The binder covered one face of a β-sheet and its neighboring loops, a surface where a hydrophobic patch adjoins a pair of arginines and several polar side chains. That surface belongs to the maltose-specific EIICB component of the PTS system from Actinomycetaceae, and the sequence may represent just one domain.

Target: METASLLLQSLGGTSNIQDIEPCMLRIRIEVKSPEKVDDTGLRLPEVLAVVRSGHVIQLVLGAGAGKIALQMLHLCLPHGVSAGTQRSVSHALL

Starting binder, a helical minibinder of 93 residues: LYEIIEYYKRELRRKGLSRKQIREAIFVALHEAYEIASALRRYFERANGGELTEEQRNLIYLEAEDEIESYLRKVRNKGYTAETSAEFERLFL

Predicted complex (target, then binder):
């Protein structure tokens, strides 16, 4: 939970999140304002690498990525952020 | 991997993207996948104190492949946007 909270803070807060998608060993995050993202804050012990491209930030976390992504999504939901509207194609189309 | 790229080239063409737009989108996807793979390689090599294991190489391949598909799927769904152009220009420069 602390890791997920610190990551969200470094990503510009829950209000800056458009989408969070867990992907095997990493988390793909789309943000509204890339300028609010603090790269240094994203370098937590659990984060193997940070790859940014435009509004997309990808955090490479290894085996724990799915758990952290769910924790991040949970933190977004209690604040009324539309993270529950993430466009997870596999879940929506199954 | 190249099969996924060829598939999405056709899909993006069907969606009306120009050849230039398609090439730029693919370039971004490949670069992002390369950056992910490179980051994972560096991390695993340092953790091992040596070369990658076969399992680590396979994981890196799967992560890179997933990124290419995810990025190109996004472009297919949203089209070529100002964000796409900016992403390409940042990498090209």
């Amino acid at each position: 939970m602390e890791t997920a909270s610190l990551l969200l803070q470094s990503l510009g807060g829950t209000s800056n999140i458009q989408d969070i998608e867990p992907c095997m060993l990493r988390i793909r995050i789309e943000v509204k304002s890339p300028e609010k993202v603090d790269d240094t804050g994203l370098r937590l012990p659990e984060v193997l690498a940070v790859v940014r491209s435009g509004h997309v930030i990808q955090l490479v976390l290894g085996a724990g990525a799915g758990k952290i992504a769910l924790q991040m999504l949970h933190l977004c939901l209690p604040h009324g952020v539309s993270a529950g509207t993430q466009r997870s194609v596999s879940h929506a189309l199954l | 991997l190249y099969e996924i790229i060829e598939y999405y080239k056709r899909e993006l063409r069907r969606k009306g993207l120009s050849r230039k737009q398609i090439r730029e989108a693919i370039f971004v996807a490949l670069h992002e996948a390369y950056e992910i793979a490179s980051a994972l390689r560096r991390y695993f090599e340092r953790a091992n104190g040596g070369e990658l294991t076969e399992e680590q190489r396979n994981l890196i391949y799967l992560e890179a492949e997933d990124e290419i598909e995810s990025y190109l799927r996004k472009v297919r769904n949203k089209g070529y946007t100002a964000e796409t152009s900016a992403e390409f220009e940042r990498l090209f420069l």

All structures and outcomes here reflect a computational view of the interface rather than laboratory measurements.

The first design combined L62M and D66N in the binder's third helix. Both original residues rested against target Met24, and Asp66 also formed a salt bridge with target Arg26. The predicted effect was negative, so the starting binder remained the current lead. The variant could not be placed reliably on the target. Losing the charge was a plausible cause, though the two substitutions were not separated here.

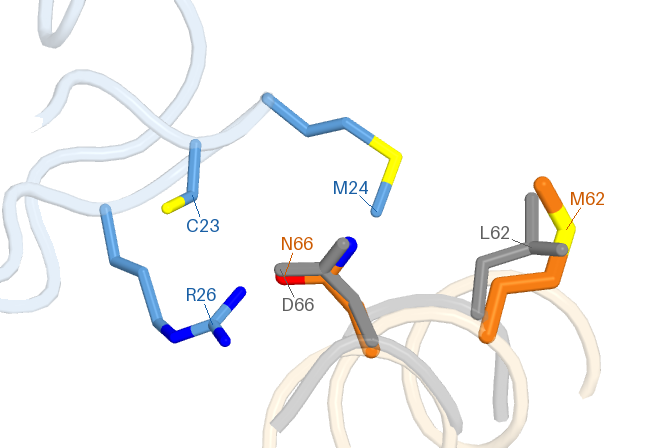
L62M and D66N are overlaid on the earlier pose near target Cys23, Met24 and Arg26, with old side chains gray, new ones orange and target residues blue. In every panel, a dashed line is a polar contact in that particular model; only those that persist from model to model count as bonds in the text.

In the second helix, I36S replaced an isoleucine that lay against target Arg26. Predicted affinity was lower, and no dependable binding pose emerged. Serine was probably too small and polar to supply the same packing surface.

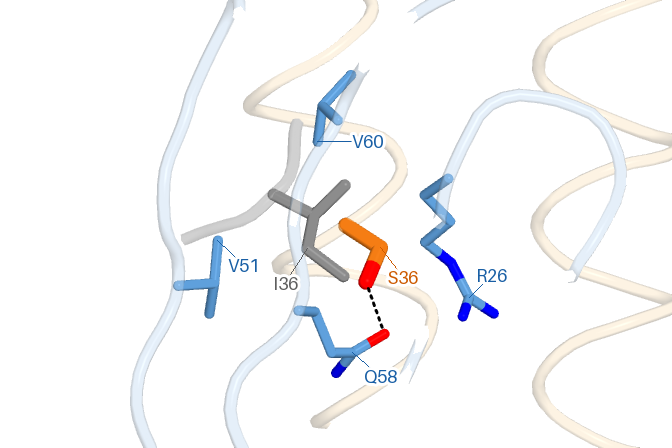
I36S is shown with target Arg26, Val51, Gln58 and Val60.

E32Q and E67T came together. Binder Glu32 had hydrogen-bonded to target Ser53, while binder Glu67 had paired with target Arg26 and Arg28 and hydrogen-bonded to Gln58. This design was far superior by the score and became the current lead. Gln32 touched target Val51 and hydrogen-bonded to both Ser53 and Gln58, and Thr67 hydrogen-bonded to target Arg26. Elsewhere, binder Ile36 reached target Val60, and binder Tyr43 bonded to the backbone of target Ala63. A closer fit may have outweighed the lost salt bridges, but neither substitution could yet take the credit.

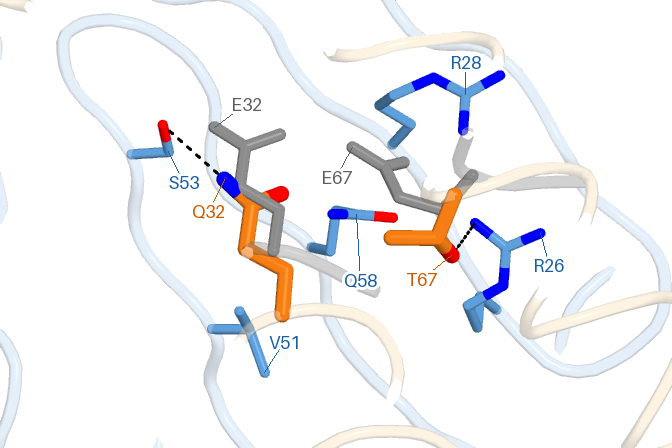
E32Q and E67T appear with target Arg26, Arg28, Val51, Ser53 and Gln58.

K74R exchanged a third-helix lysine that only grazed target Val56. It was expected to enhance affinity and was carried forward. Arg74 settled against that valine, and binder Leu59 gained contact with target Leu25. With the charge unchanged, arginine's longer reach and flat guanidinium group likely mattered.

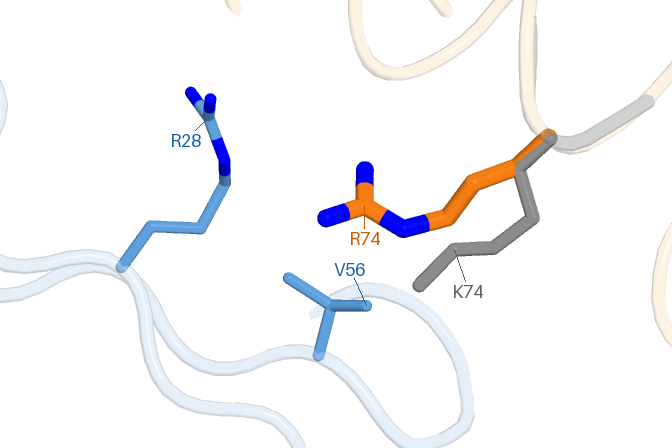
K74R is drawn beside target Arg28 and Val56, with the old binder laid onto the new pose.

D66N was then made alone. In the current lead, Asp66 touched target Met24 and formed salt bridges with both Arg26 and Arg28. The substitution was predicted to destabilize the complex greatly. Asn66 still hydrogen-bonded to both arginines, which suggested that a neutral group of similar shape could not stand in for the negative charge.

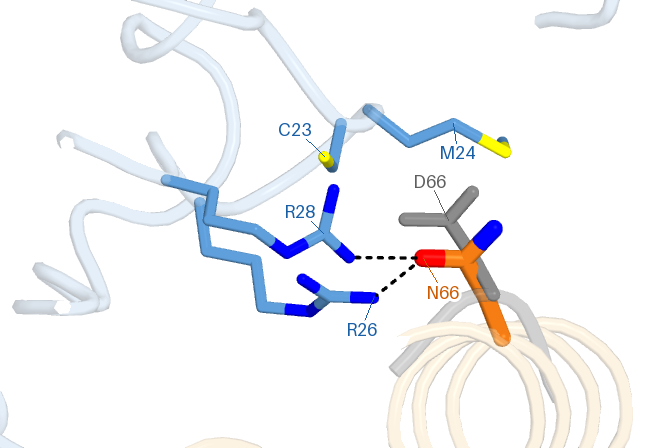
D66N is shown among target Cys23, Met24, Arg26 and Arg28.

Q32E restored the original glutamate where glutamine had contacted target Val51, Ser53 and Gln58. The design was inferior by the score. Glu32 kept the valine and serine contacts but lost the bond to target Gln58, perhaps because a carboxylate cannot donate a hydrogen bond as an amide can. This isolated a contribution from binder Gln32.

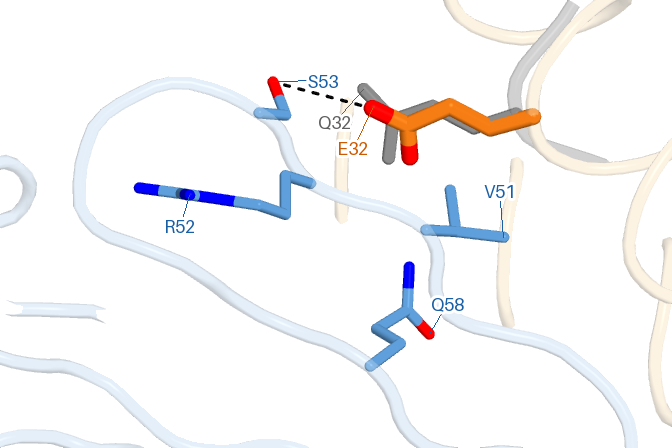
Q32E appears beside target Val51, Arg52, Ser53 and Gln58.

E63Y altered a third-helix glutamate that nestled against target Met24, Leu25 and Arg26, bonding to the leucine's backbone and pairing with the arginine. Predicted affinity was much lower, and the binder's placement became uncertain. A bulky, neutral ring presumably could not reproduce that combination of backbone recognition and charge pairing.

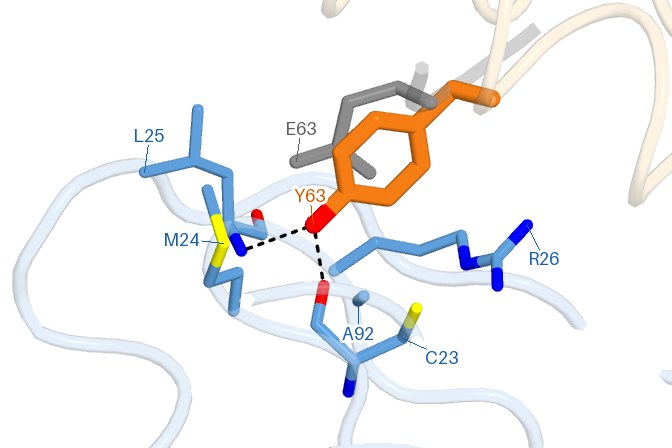
E63Y is drawn with target Cys23, Met24, Leu25, Arg26 and Ala92.

Another design paired Q32E with R74K, changing the glutamine bonded to target Ser53 and Gln58 and the arginine lying on target Val56. The predicted effect was strongly negative. Glu32 contacted only target Ser53, and Lys74 found no consistent partner. Each residue had already been the less favored choice on its own, so their costs probably accumulated.

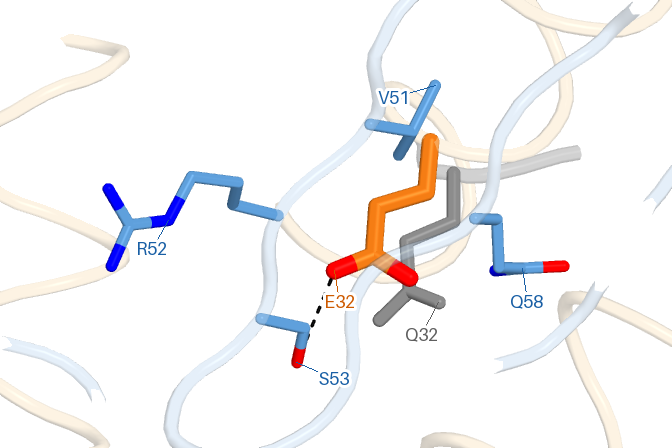
The Q32E substitution of this pair is shown with target Val51, Arg52, Ser53 and Gln58.

A39V enlarged a second-helix alanine that lightly brushed target Leu48, Ala49 and Val60. It was expected to reduce affinity. Val39 packed against all three, yet binder Gln32 lost its contact with target Val51. The branched side chain may have shifted the helix, and valine is also a poorer helix former than alanine.

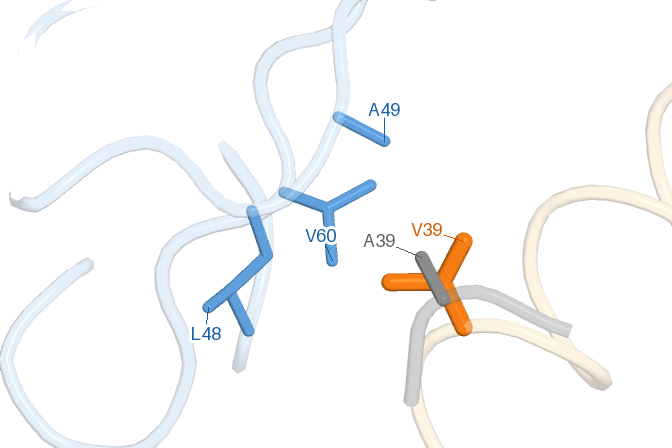
A39V faces target Leu48, Ala49 and Val60.

R74Q put a neutral amide in place of the arginine resting on target Val56. This design was far inferior by the score. Gln74 scarcely reached the valine, and binder Ser70 stopped packing against target Arg28. Taken with the lysine result, this suggested that both arginine's shape and its charge were useful.

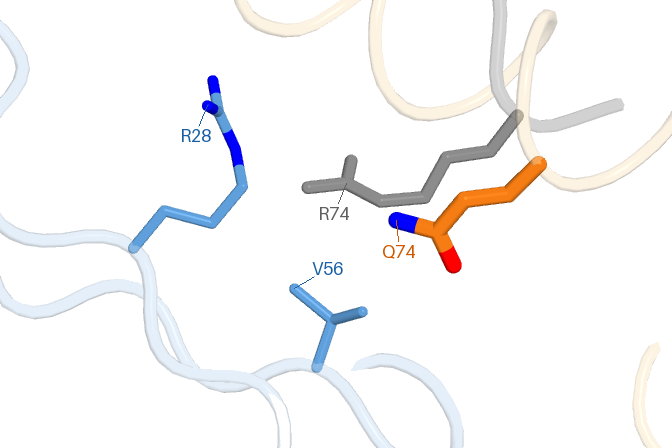
R74Q appears near target Arg28 and Val56.

L40E and E87L were introduced together. Binder Leu40 had sat against target Leu25 and Val60, and Glu87, in the binder's fourth helix, had hydrogen-bonded to target Ser53. The pair was predicted to destabilize the complex. Glu40 retained only the leucine contact, while Leu87 touched the serine without bonding to it. Either the charge in a hydrophobic patch or the missing hydrogen bond could have been responsible.

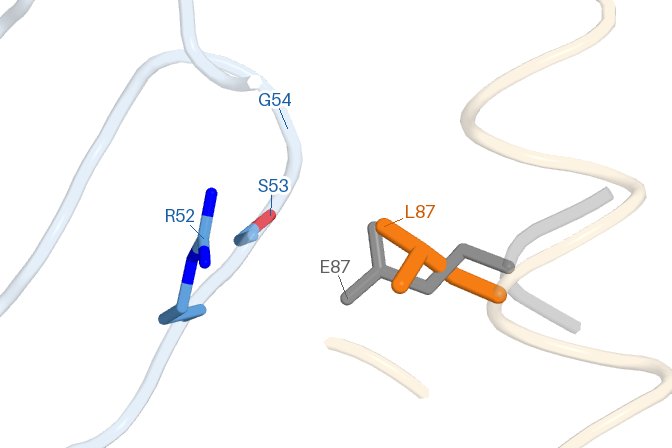
E87L is shown with target Arg52, Ser53 and Gly54.

S70H replaced a third-helix serine that touched and hydrogen-bonded to target Arg28. Predicted affinity was higher, making this the current lead. His70 preserved both interactions and also reached target Val56. The imidazole ring apparently added packing surface while still doing the serine's polar job.

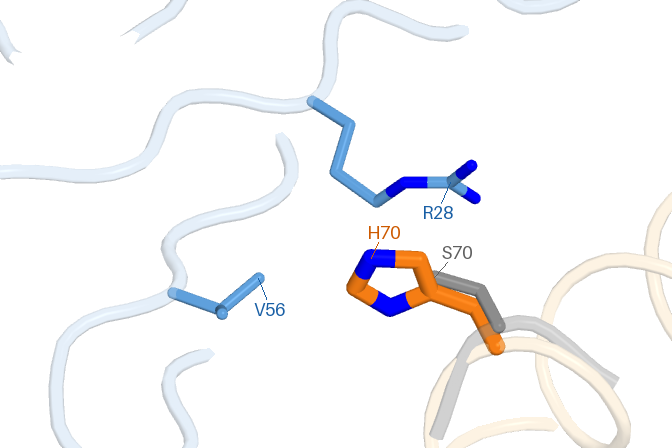
S70H is drawn alongside target Arg28 and Val56.

L40Y and E87Y placed tyrosines where the leucine had met target Leu25 and Val60 and the glutamate had bonded to target Ser53. Their joint predicted effect was negative. Tyr40 added hydrogen bonds to target Arg26 and the backbone of Cys23 and Leu25, but neither Tyr87 nor binder Gln32 bonded to target Ser53. The losses around that serine may have outweighed the gains, although neither tyrosine was tested alone.

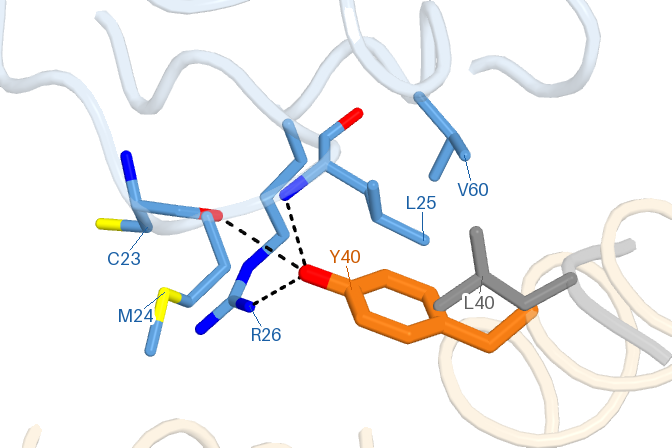
L40Y appears with target Cys23, Met24, Leu25, Arg26 and Val60.

D66M put a hydrophobic side chain in place of the aspartate that touched target Met24 and paired with Arg26 and Arg28. It was expected to reduce affinity sharply. Met66 kept only the contact with the target methionine. As with asparagine, the missing charge was the likeliest explanation.

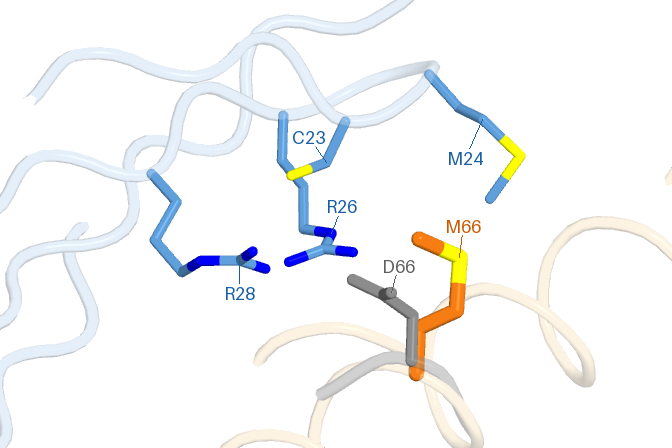
D66M is shown near target Cys23, Met24, Arg26 and Arg28.

T84K changed a fourth-helix threonine that had no persistent contact with the target. The substitution was predicted to stabilize the complex and joined the current lead. Lys84 had no regular target partner either, so the contacts did not explain the gain.

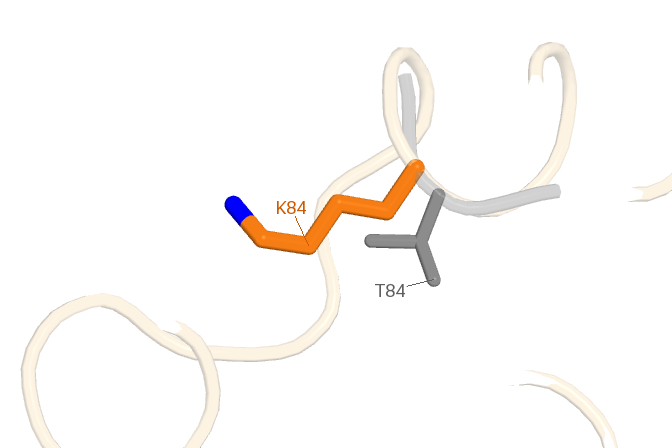
T84K is shown with no target residue close enough to draw.

L59E introduced an acid where a third-helix leucine leaned on target Met24 and Leu25. Predicted affinity was essentially unchanged, and the current lead kept its leucine. Glu59 still touched target Leu25 but left the methionine, suggesting that this particular contact contributed little.

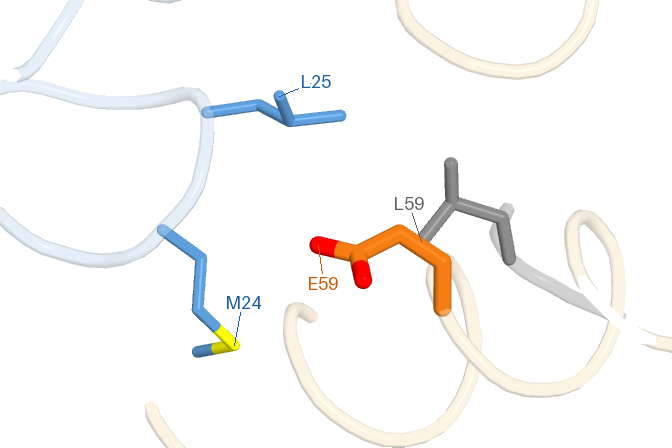
L59E appears beside target Met24 and Leu25.

The best design overall carried E32Q, E67T, S70H, K74R and T84K. It was far superior to the starting binder by the score, and its interface was predicted with confidence.

Final binder: LYEIIEYYKRELRRKGLSRKQIREAIFVALHQAYEIASALRRYFERANGGELTEEQRNLIYLEAEDTIEHYLRRVRNKGYTAEKSAEFERLFL

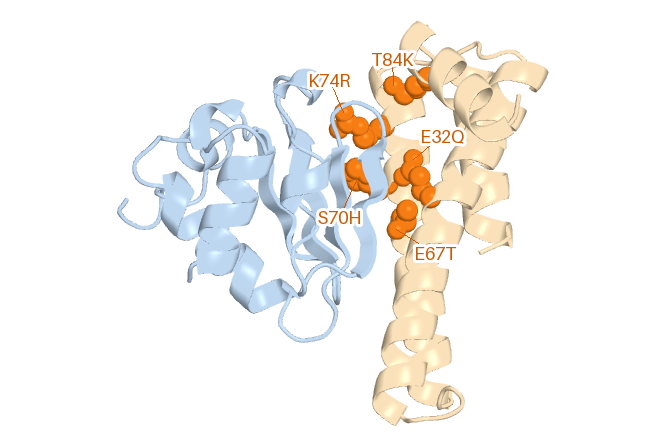
The whole final complex is shown with the target pale blue, the binder pale orange and the side chains that differ from the start as orange spheres.

Taken together, the predictions favored acidic side chains at binder positions 63 and 66, with Glu63 engaging target Arg26 and the backbone of Leu25, and Asp66 pairing with target Arg26 and Arg28. Acids were not preferred everywhere. Binder position 32 favored a neutral amide linking target Ser53 and Gln58, and threonine was accommodated at position 67, though its own effect was never isolated. Over target Val56, the preference was for flat, polar groups on binder His70 and Arg74, the latter also forming a salt bridge with target Glu30 in the final model.

On the hydrophobic side, the favored designs kept binder Ile36 and Leu40 against target Val60, Tyr43 against target Leu48, and a small alanine at position 39. They also kept binder Glu87 bonded to target Ser53, although positions 40 and 87 were only ever changed together. Binder Lys84 was favored without an evident contact. The predictions argued against removing the charge at 63 or 66, shrinking 36 to serine, enlarging 39 to valine or shortening 74, and against adding contacts at the expense of those made by binder Gln32.